Interviewer: The target is a DUF302 domain-containing protein from Caldilineaceae: MDVASFIEETLLGLAGIPQIVDSMVNVEGPVADGFGFVDDALYLRFYFNERTGTTAFALIQSDERVWGIDCDNRRGWHLHPVDAAQRHEPSDPKTIGEIMGLIAAALEAIVSSAS

The starting binder is a nanobody, numbered sequentially along its chain: QVQLVESGGGSVQAGGSLRLSCAASGNTLSNMIMGWFRQAPGKEREGVAALIVKYGRAYYADSVKGRFTVSLDNAKNTVYLQMNSLKPEDTALYYCAAKNLNDPGGDSLFSGMDYWGQGTQVTVSA

Co-folded model of the target and the binder:
Amino acid sequence: MDVASFIEETLLGLAGIPQIVDSMVNVEGPVADGFGFVDDALYLRFYFNERTGTTAFALIQSDERVWGIDCDNRRGWHLHPVDAAQRHEPSDPKTIGEIMGLIAAALEAIVSSAS
Amino acid sequence: QVQLVESGGGSVQAGGSLRLSCAASGNTLSNMIMGWFRQAPGKEREGVAALIVKYGRAYYADSVKGRFTVSLDNAKNTVYLQMNSLKPEDTALYYCAAKNLNDPGGDSLFSGMDYWGQGTQVTVSA
């Protein structure tokens, strides 16, 4: 996967998540990173390096990671679940579309618990 | 390499205002996240405001929302923190910090800062 494909698939996925009201992406060489904003306390942070394959998505609430999924050459794919975001659970490889589904589910859990 | 120098600290009474400046040198700020941090005596350093420079988007800690505003002067390569309605609890050493927008080491806007200033003291008396 290259940076252009990562961006296209990520932005398409974010557009389908109703809690995400704004997004931004930055590209520098082989690296794409960006944000999907939910509100003034909760946002998605994402990163992709096409040279290394490093991929990360994290939901940040009040300056703490409350959910994440990432992949690097050392550990492979792993999950930081909503109830234990500091824990590294091994995960199967995910497509960007599958990750968008996981983000939507995590956001439903986080936003619904605030009501 | 980026070097950051803060200024504008001082003493004010509660309800007063101060504007801190963070002058950057050595690199442009266009691909950076700029942060303001503070550390009160006996407390851990905490993030108070961050600016995604390329997009002009700011983020604030709950304790300062509505009172503090971060801004940028591109021509001077300088980030400002406007602090209004100051409270004694805002008393701290204030730091400017920066990281590259594409830094894989930070998940939050306030984590993984690569460059730090020396700090400027703000004292708010009752």

Designer: Every structure and outcome here is a computed prediction, not a laboratory measurement.

Interviewer: The first step makes the binder swaps N31T, P104N and F110N, with no reliable starting pose to show what they touched. Would this variant lose grip?

Designer: No, its predicted grip stays about the same. It still has no settled pose, so the start remains our reference, the best design so far.

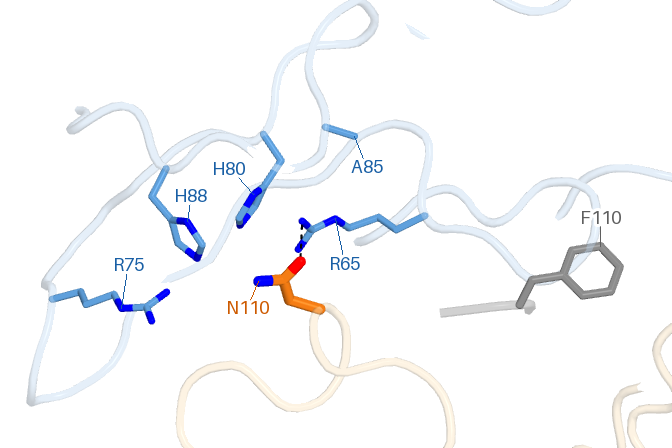
F110N near target R65, R75 and H80, with the old binder laid onto the new pose, the old side chain gray, the new one orange and target residues blue. Each close-up shows one of several predicted models, with close polar atoms joined by dashes; the text goes by what most predictions agree on, which may be fewer bonds.

Interviewer: What verdict would you give D103T and S108T, both in CDR3 and again without known contacts?

Designer: Favourable; predicted binding goes up, and this becomes the reference. A definite pose emerges, with binder T108 resting against target I60 and D63 and hydrogen bonding to D63. Binder T103 makes no lasting contact. Threonine's extra methyl may suit the target's isoleucine, though neither swap is tested alone.

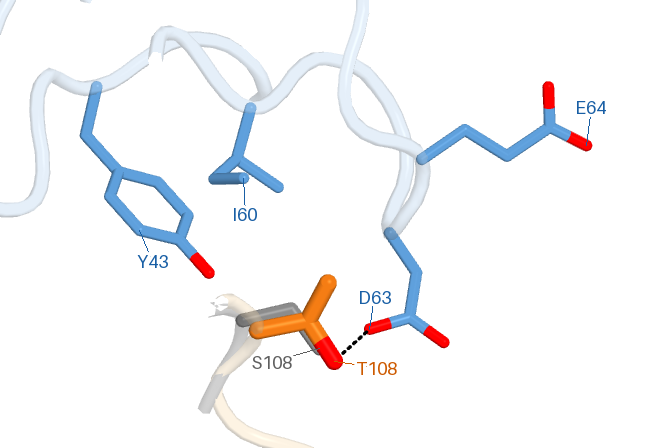
S108T beside target Y43, I60, D63 and E64.

Interviewer: Binder R57, in CDR2, forms a salt bridge with target D22 and lies against F37. I only have budget for improvements. Does R57L qualify?

Designer: It doesn't; predicted binding falls sharply, and the pose becomes uncertain. Leucine could offer the aromatic ring a nonpolar surface but cannot pair with aspartate, so the lost charge is the likely cause.

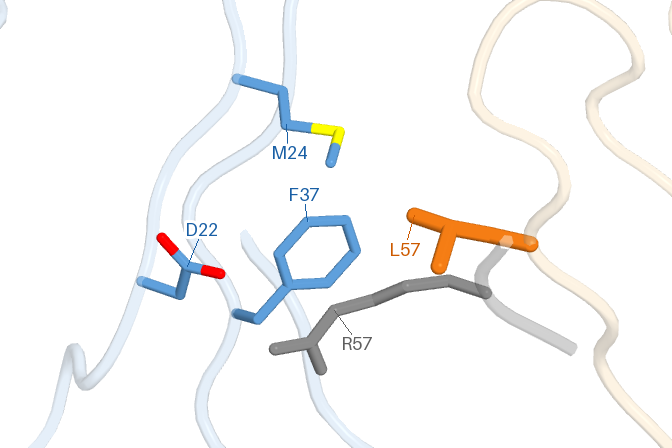
R57L beside target D22, M24 and F37.

Interviewer: Binder I33 grazes target F35, binder L101 sits on target M24 and N26, and binder N102 hydrogen bonds to target N26 while touching E28 and V31. Explain what I33E, L101I and N102G do.

Designer: They impair modelled binding, and the pose shifts. Binder E33 pairs with target R45, I101 meets target D33, and G102 only brushes target Y47. Binder K54 trades its hydrogen bond to target N26 for a salt bridge with D33. The new charge pairs apparently fail to make up for the lost bonds to N26.

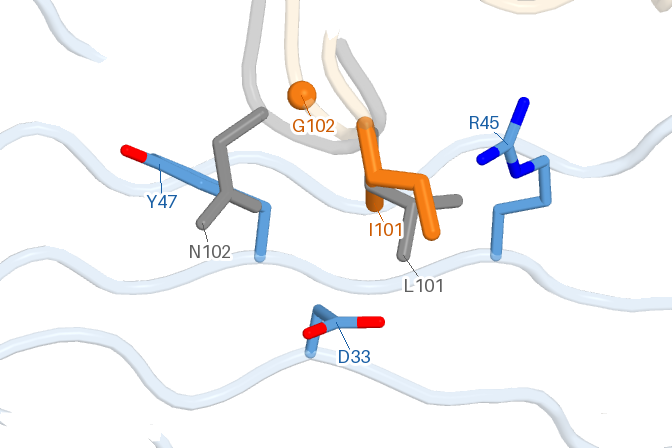
N102G and L101I near target D33, R45 and Y47, with the old binder laid onto the new pose.

Interviewer: Back on the reference, L101 touches target M24 and N26, and T108 touches target I60 and D63. With L101I and T108Y, would the binder hold more firmly?

Designer: No, far less firmly by prediction, with no dependable pose. Tyrosine may be too bulky here, or isoleucine's earlier branch may fit poorly.

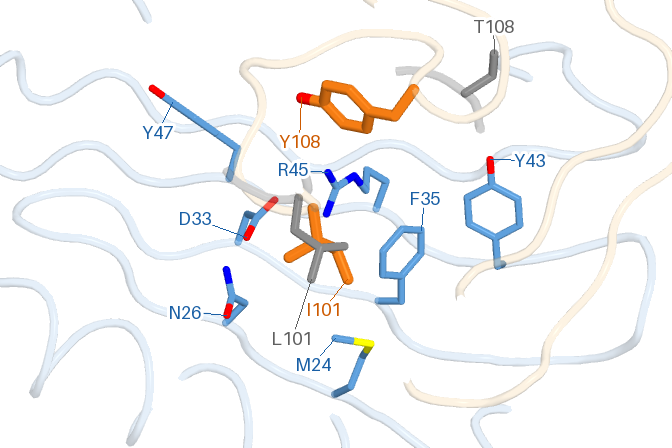
L101I and T108Y among target M24, N26, F35 and Y43.

Interviewer: R57V and L101S replace the binder's partner for target D22 and the leucine on target M24 and N26. Would it lose grip?

Designer: Yes, its computed grip loosens greatly, and no clear pose remains. Losing the arginine may be enough, as it was with leucine, and serine also gives up nonpolar surface.

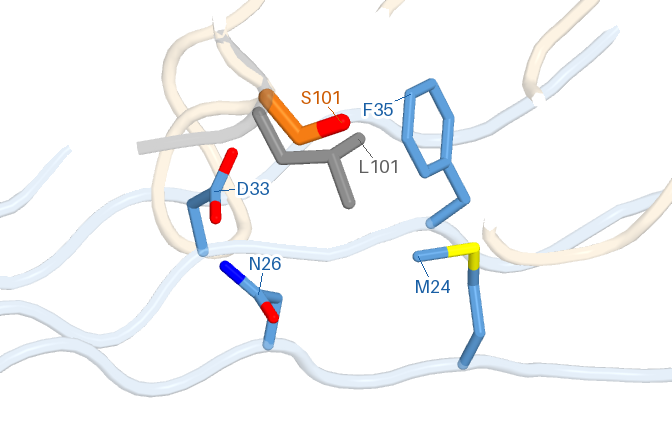
L101S near target M24, N26, D33 and F35, with the variant laid onto the earlier pose.

Interviewer: Binder R57 pairs with target D22, while binder Y59 touches target F37, D40, A41 and Y43 and hydrogen bonds to the D39 backbone. Your verdict on R57S with Y59H?

Designer: Strongly unfavourable; predicted binding drops and the binder cannot be placed reliably. The missing arginine is again a likely cause, which obscures any effect of histidine's smaller ring.

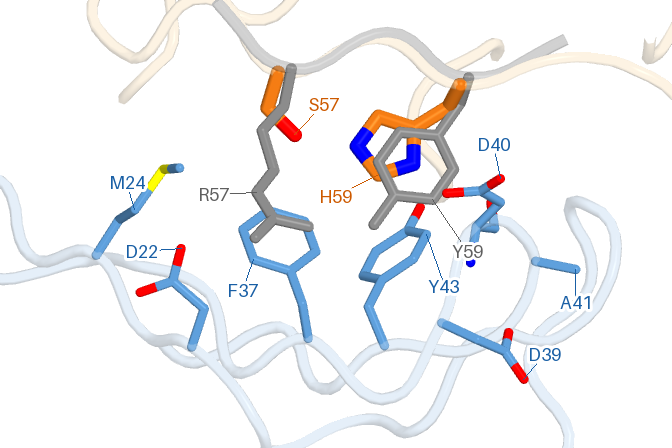
Y59H and R57S near target D22, F37, D39 and Y43.

Interviewer: K54Q, Y55L and Y59W change the binder's hydrogen bond donor to target N26, its ring on target M24, and that tyrosine by target F37. Do they earn a place in my budget?

Designer: They don't; expected binding is far lower, without a convincing pose. Tryptophan may crowd its neighbours, or leucine may be a poor substitute for a flat ring, but the three effects can't be separated.

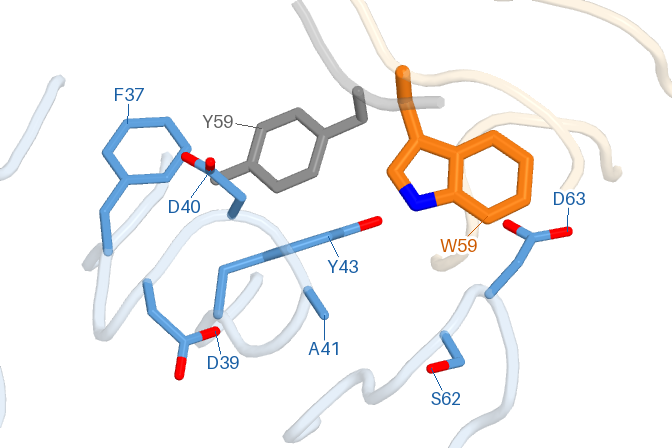
Y59W among target F37, D40, Y43 and D63.

Interviewer: Binder D107 touches target A58 and forms a salt bridge with R65. Explain what D107Q does.

Designer: It leaves predicted binding about unchanged, so the reference stays. Glutamine only skims target Y43, R45, A56, A58, I60 and R65. That suggests this salt bridge is dispensable.

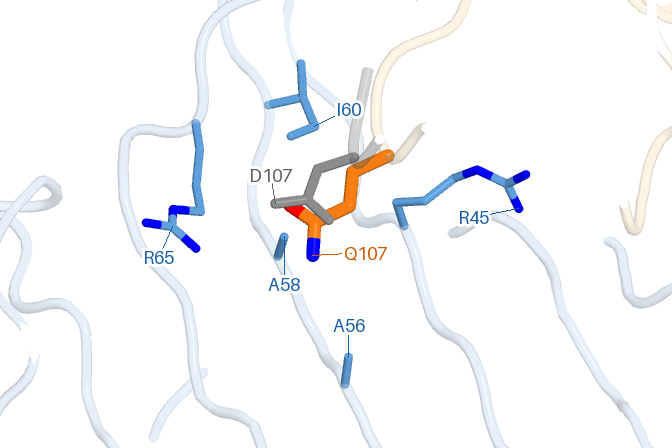
D107Q near target R45, A58, I60 and R65.

Interviewer: D107N removes that same charge, and L109R replaces a leucine that lies against target F35 and Y43, with a backbone hydrogen bond to Y43. Would the binder hold more firmly?

Designer: No, much less firmly in the prediction, and the pose is unresolved. Since a neutral residue at 107 was tolerated, I suspect the charged arginine, placed against an aromatic patch.

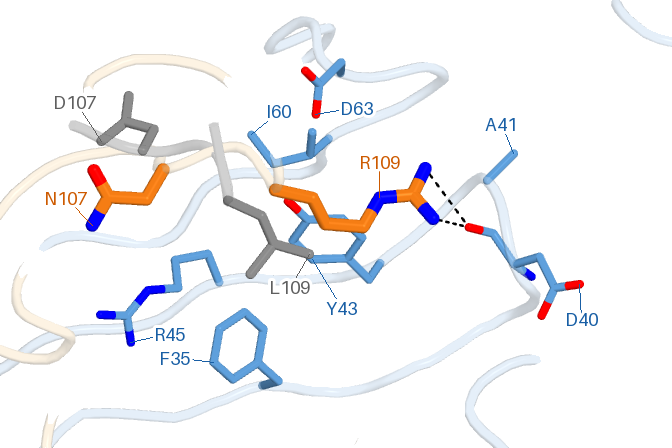
L109R and D107N near target F35, Y43, R45 and I60.

Interviewer: L101E, N102S and T108I alter two binder residues on target N26, plus the threonine bonded to target D63. Would this variant lose grip?

Designer: Yes, its modelled grip loosens drastically, leaving no trustworthy pose. Glutamate brings charge near an acidic stretch of the target, serine has less reach, and isoleucine lacks a hydroxyl. Any of these could contribute.

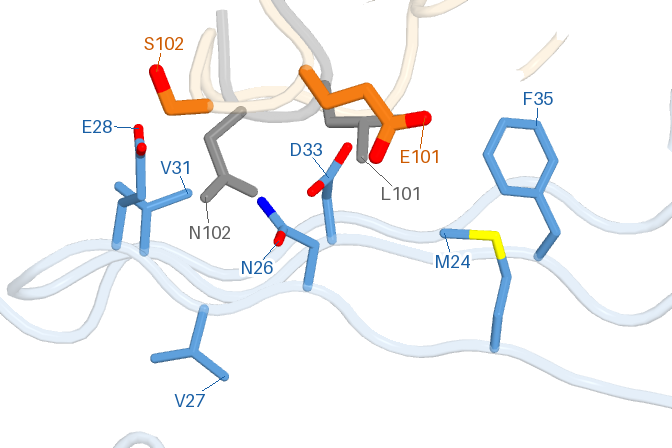
N102S and L101E near target N26, E28 and D33, with the variant laid onto the earlier pose.

Interviewer: Binder N100 has no stable contact, D107 meets target A58 and R65, and binder F110 leans on target D63. What is your verdict on N100R, D107E and F110L?

Designer: Favourable; predicted binding rises, and all three enter the reference. R100 forms a salt bridge with target E28, E107 lies against target R45 and A58, and L110 adds a backbone hydrogen bond to target D63. Binder Y59 also leaves target F37 and D39 for S62 and D63. The new charge pair plausibly helps, but its share isn't isolated.

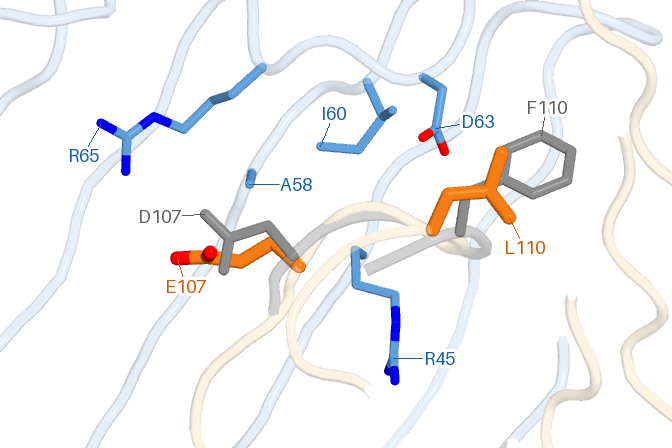
D107E and F110L near target R45, A58, D63 and R65.

Interviewer: Binder Y55 rests on target M24. Does Y55F qualify for my budget?

Designer: It qualifies; computed binding goes up, making this the reference. The ring stays on M24, while binder E107 and L109 gain backbone hydrogen bonds to target R45 and Y43, respectively. Dropping the hydroxyl probably suits the nonpolar methionine, though the local contact alone doesn't explain the gain.

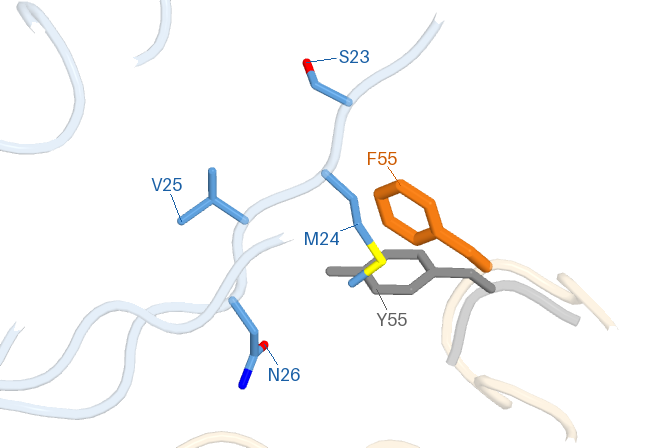
Y55F beside target S23, M24, V25 and N26.

Interviewer: Binder N102 now hydrogen bonds with target N26, V31 and D33. Binder T103 grazes target Y47, and binder G105 has no steady partner. Explain what N102F, T103N and G105E do.

Designer: They severely impair predicted binding. F102 covers much the same patch but makes none of those hydrogen bonds. N103 just reaches target D33, and E105 finds no partner. This strand edge seems to need polar pairing that bulk cannot replace.

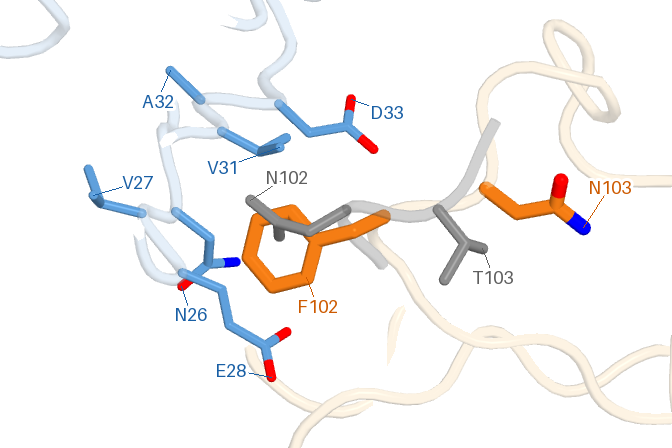
N102F and T103N near target N26, E28, V31 and D33.

Interviewer: Binder E107 now bonds through its backbone to target R45 and pairs with R65. Binder T108 touches target I60, D63 and E64, while binder M113 makes no regular contact. With E107D, T108G and M113Y, would the hold be firmer?

Designer: No, the expected hold is weaker. D107 keeps the backbone bond but loses the salt bridge, G108 hardly meets the target, and Y113 stays unengaged. Since charge at 107 seemed dispensable earlier, losing threonine's packing is the likelier cause.

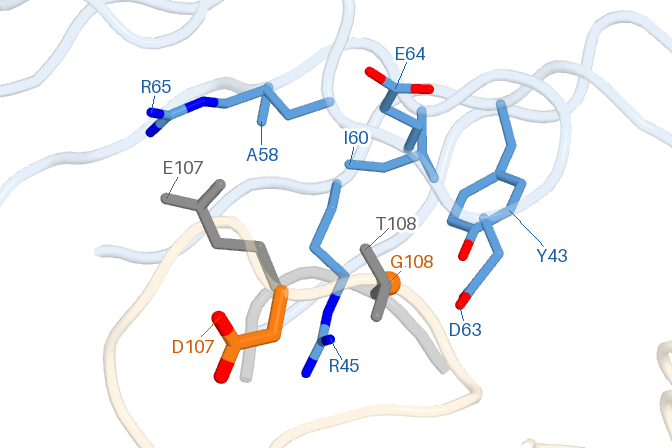
T108G and E107D near target R45, I60, D63 and R65.

Interviewer: L101P and T108S replace the leucine now on target N26 and F35 and that same threonine. Would the binder lose grip?

Designer: Yes, its predicted grip loosens greatly. P101 makes a backbone hydrogen bond to target R45 but loses leucine's packing, and S108 retains only target D63. Reduced nonpolar contact at both sites probably outweighs the new bond.

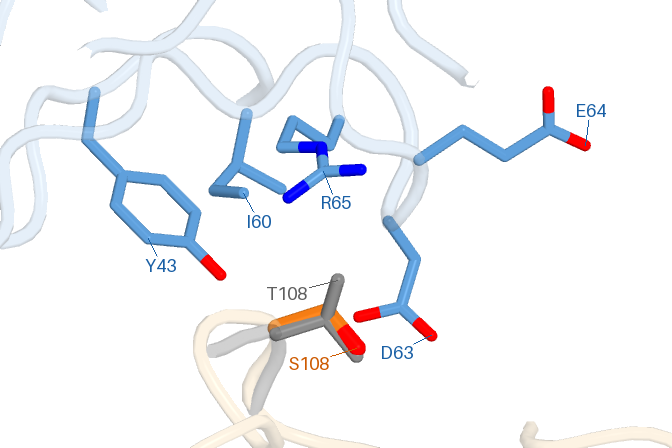
T108S beside target I60, D63 and E64.

Interviewer: Binder T103 brushes target Y47, binder G106 brushes target R45, and binder E107 engages target R45 and R65. Your verdict on T103S, G106S and E107P?

Designer: Favourable; modelled binding goes up, and this becomes the reference. Both serines make only glancing contact. P107 gives up the salt bridge, keeps the backbone bond, and nestles against target R45, A58 and I60. Binder F55 also spreads onto target V25, N26 and F35. Proline may fill a nonpolar patch while stiffening the loop, though the serines could contribute.

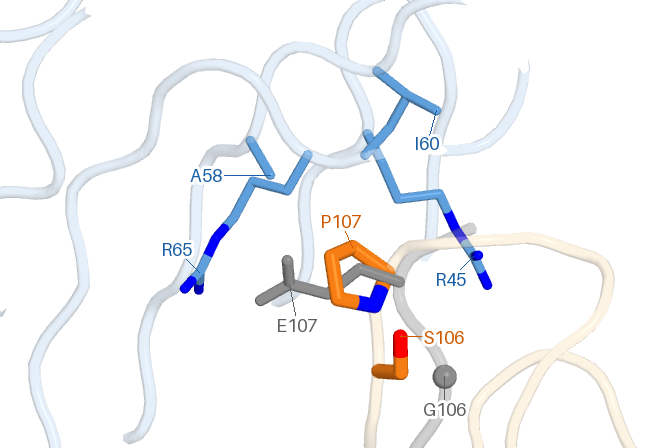
E107P and G106S near target R45, A58, I60 and R65.

Interviewer: Which design is best overall?

Designer: That one, with a confident modelled interface and far better predicted binding than the start. It carries Y55F, N100R, D103S, G106S, D107P, S108T and F110L: QVQLVESGGGSVQAGGSLRLSCAASGNTLSNMIMGWFRQAPGKEREGVAALIVKFGRAYYADSVKGRFTVSLDNAKNTVYLQMNSLKPEDTALYYCAAKRLNSPGSPTLLSGMDYWGQGTQVTVSA

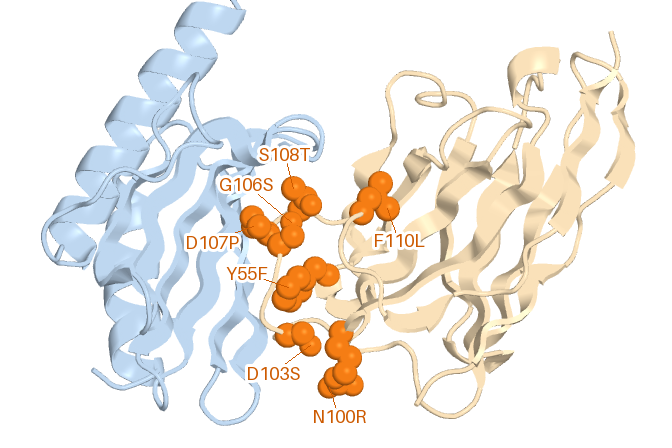
The whole final complex, with the target pale blue, the binder pale orange and side chains that differ from the start as orange spheres.

Interviewer: What does this target want from a binder?

Designer: The predictions favour an interface carried by CDR2 and CDR3 across the target's strands. Single swaps give the clearest evidence: arginine at binder 57 to pair with target D22, and phenylalanine at 55 against target M24.

Grouped swaps suggest the rest. They favour arginine at 100 for target E28, leucine at 101 and 109 around target F35, and asparagine at 102 to hydrogen bond with target N26, V31 and D33. Proline at 107 and threonine at 108 suit the surface around target I60, with no need for a charge at 107. Binder Y59 and L110 both meet target D63.

The predictions argue against removing binder R57 and, less directly, against replacing L101 or N102, making 108 larger or smaller than threonine, or putting a positive charge at 109.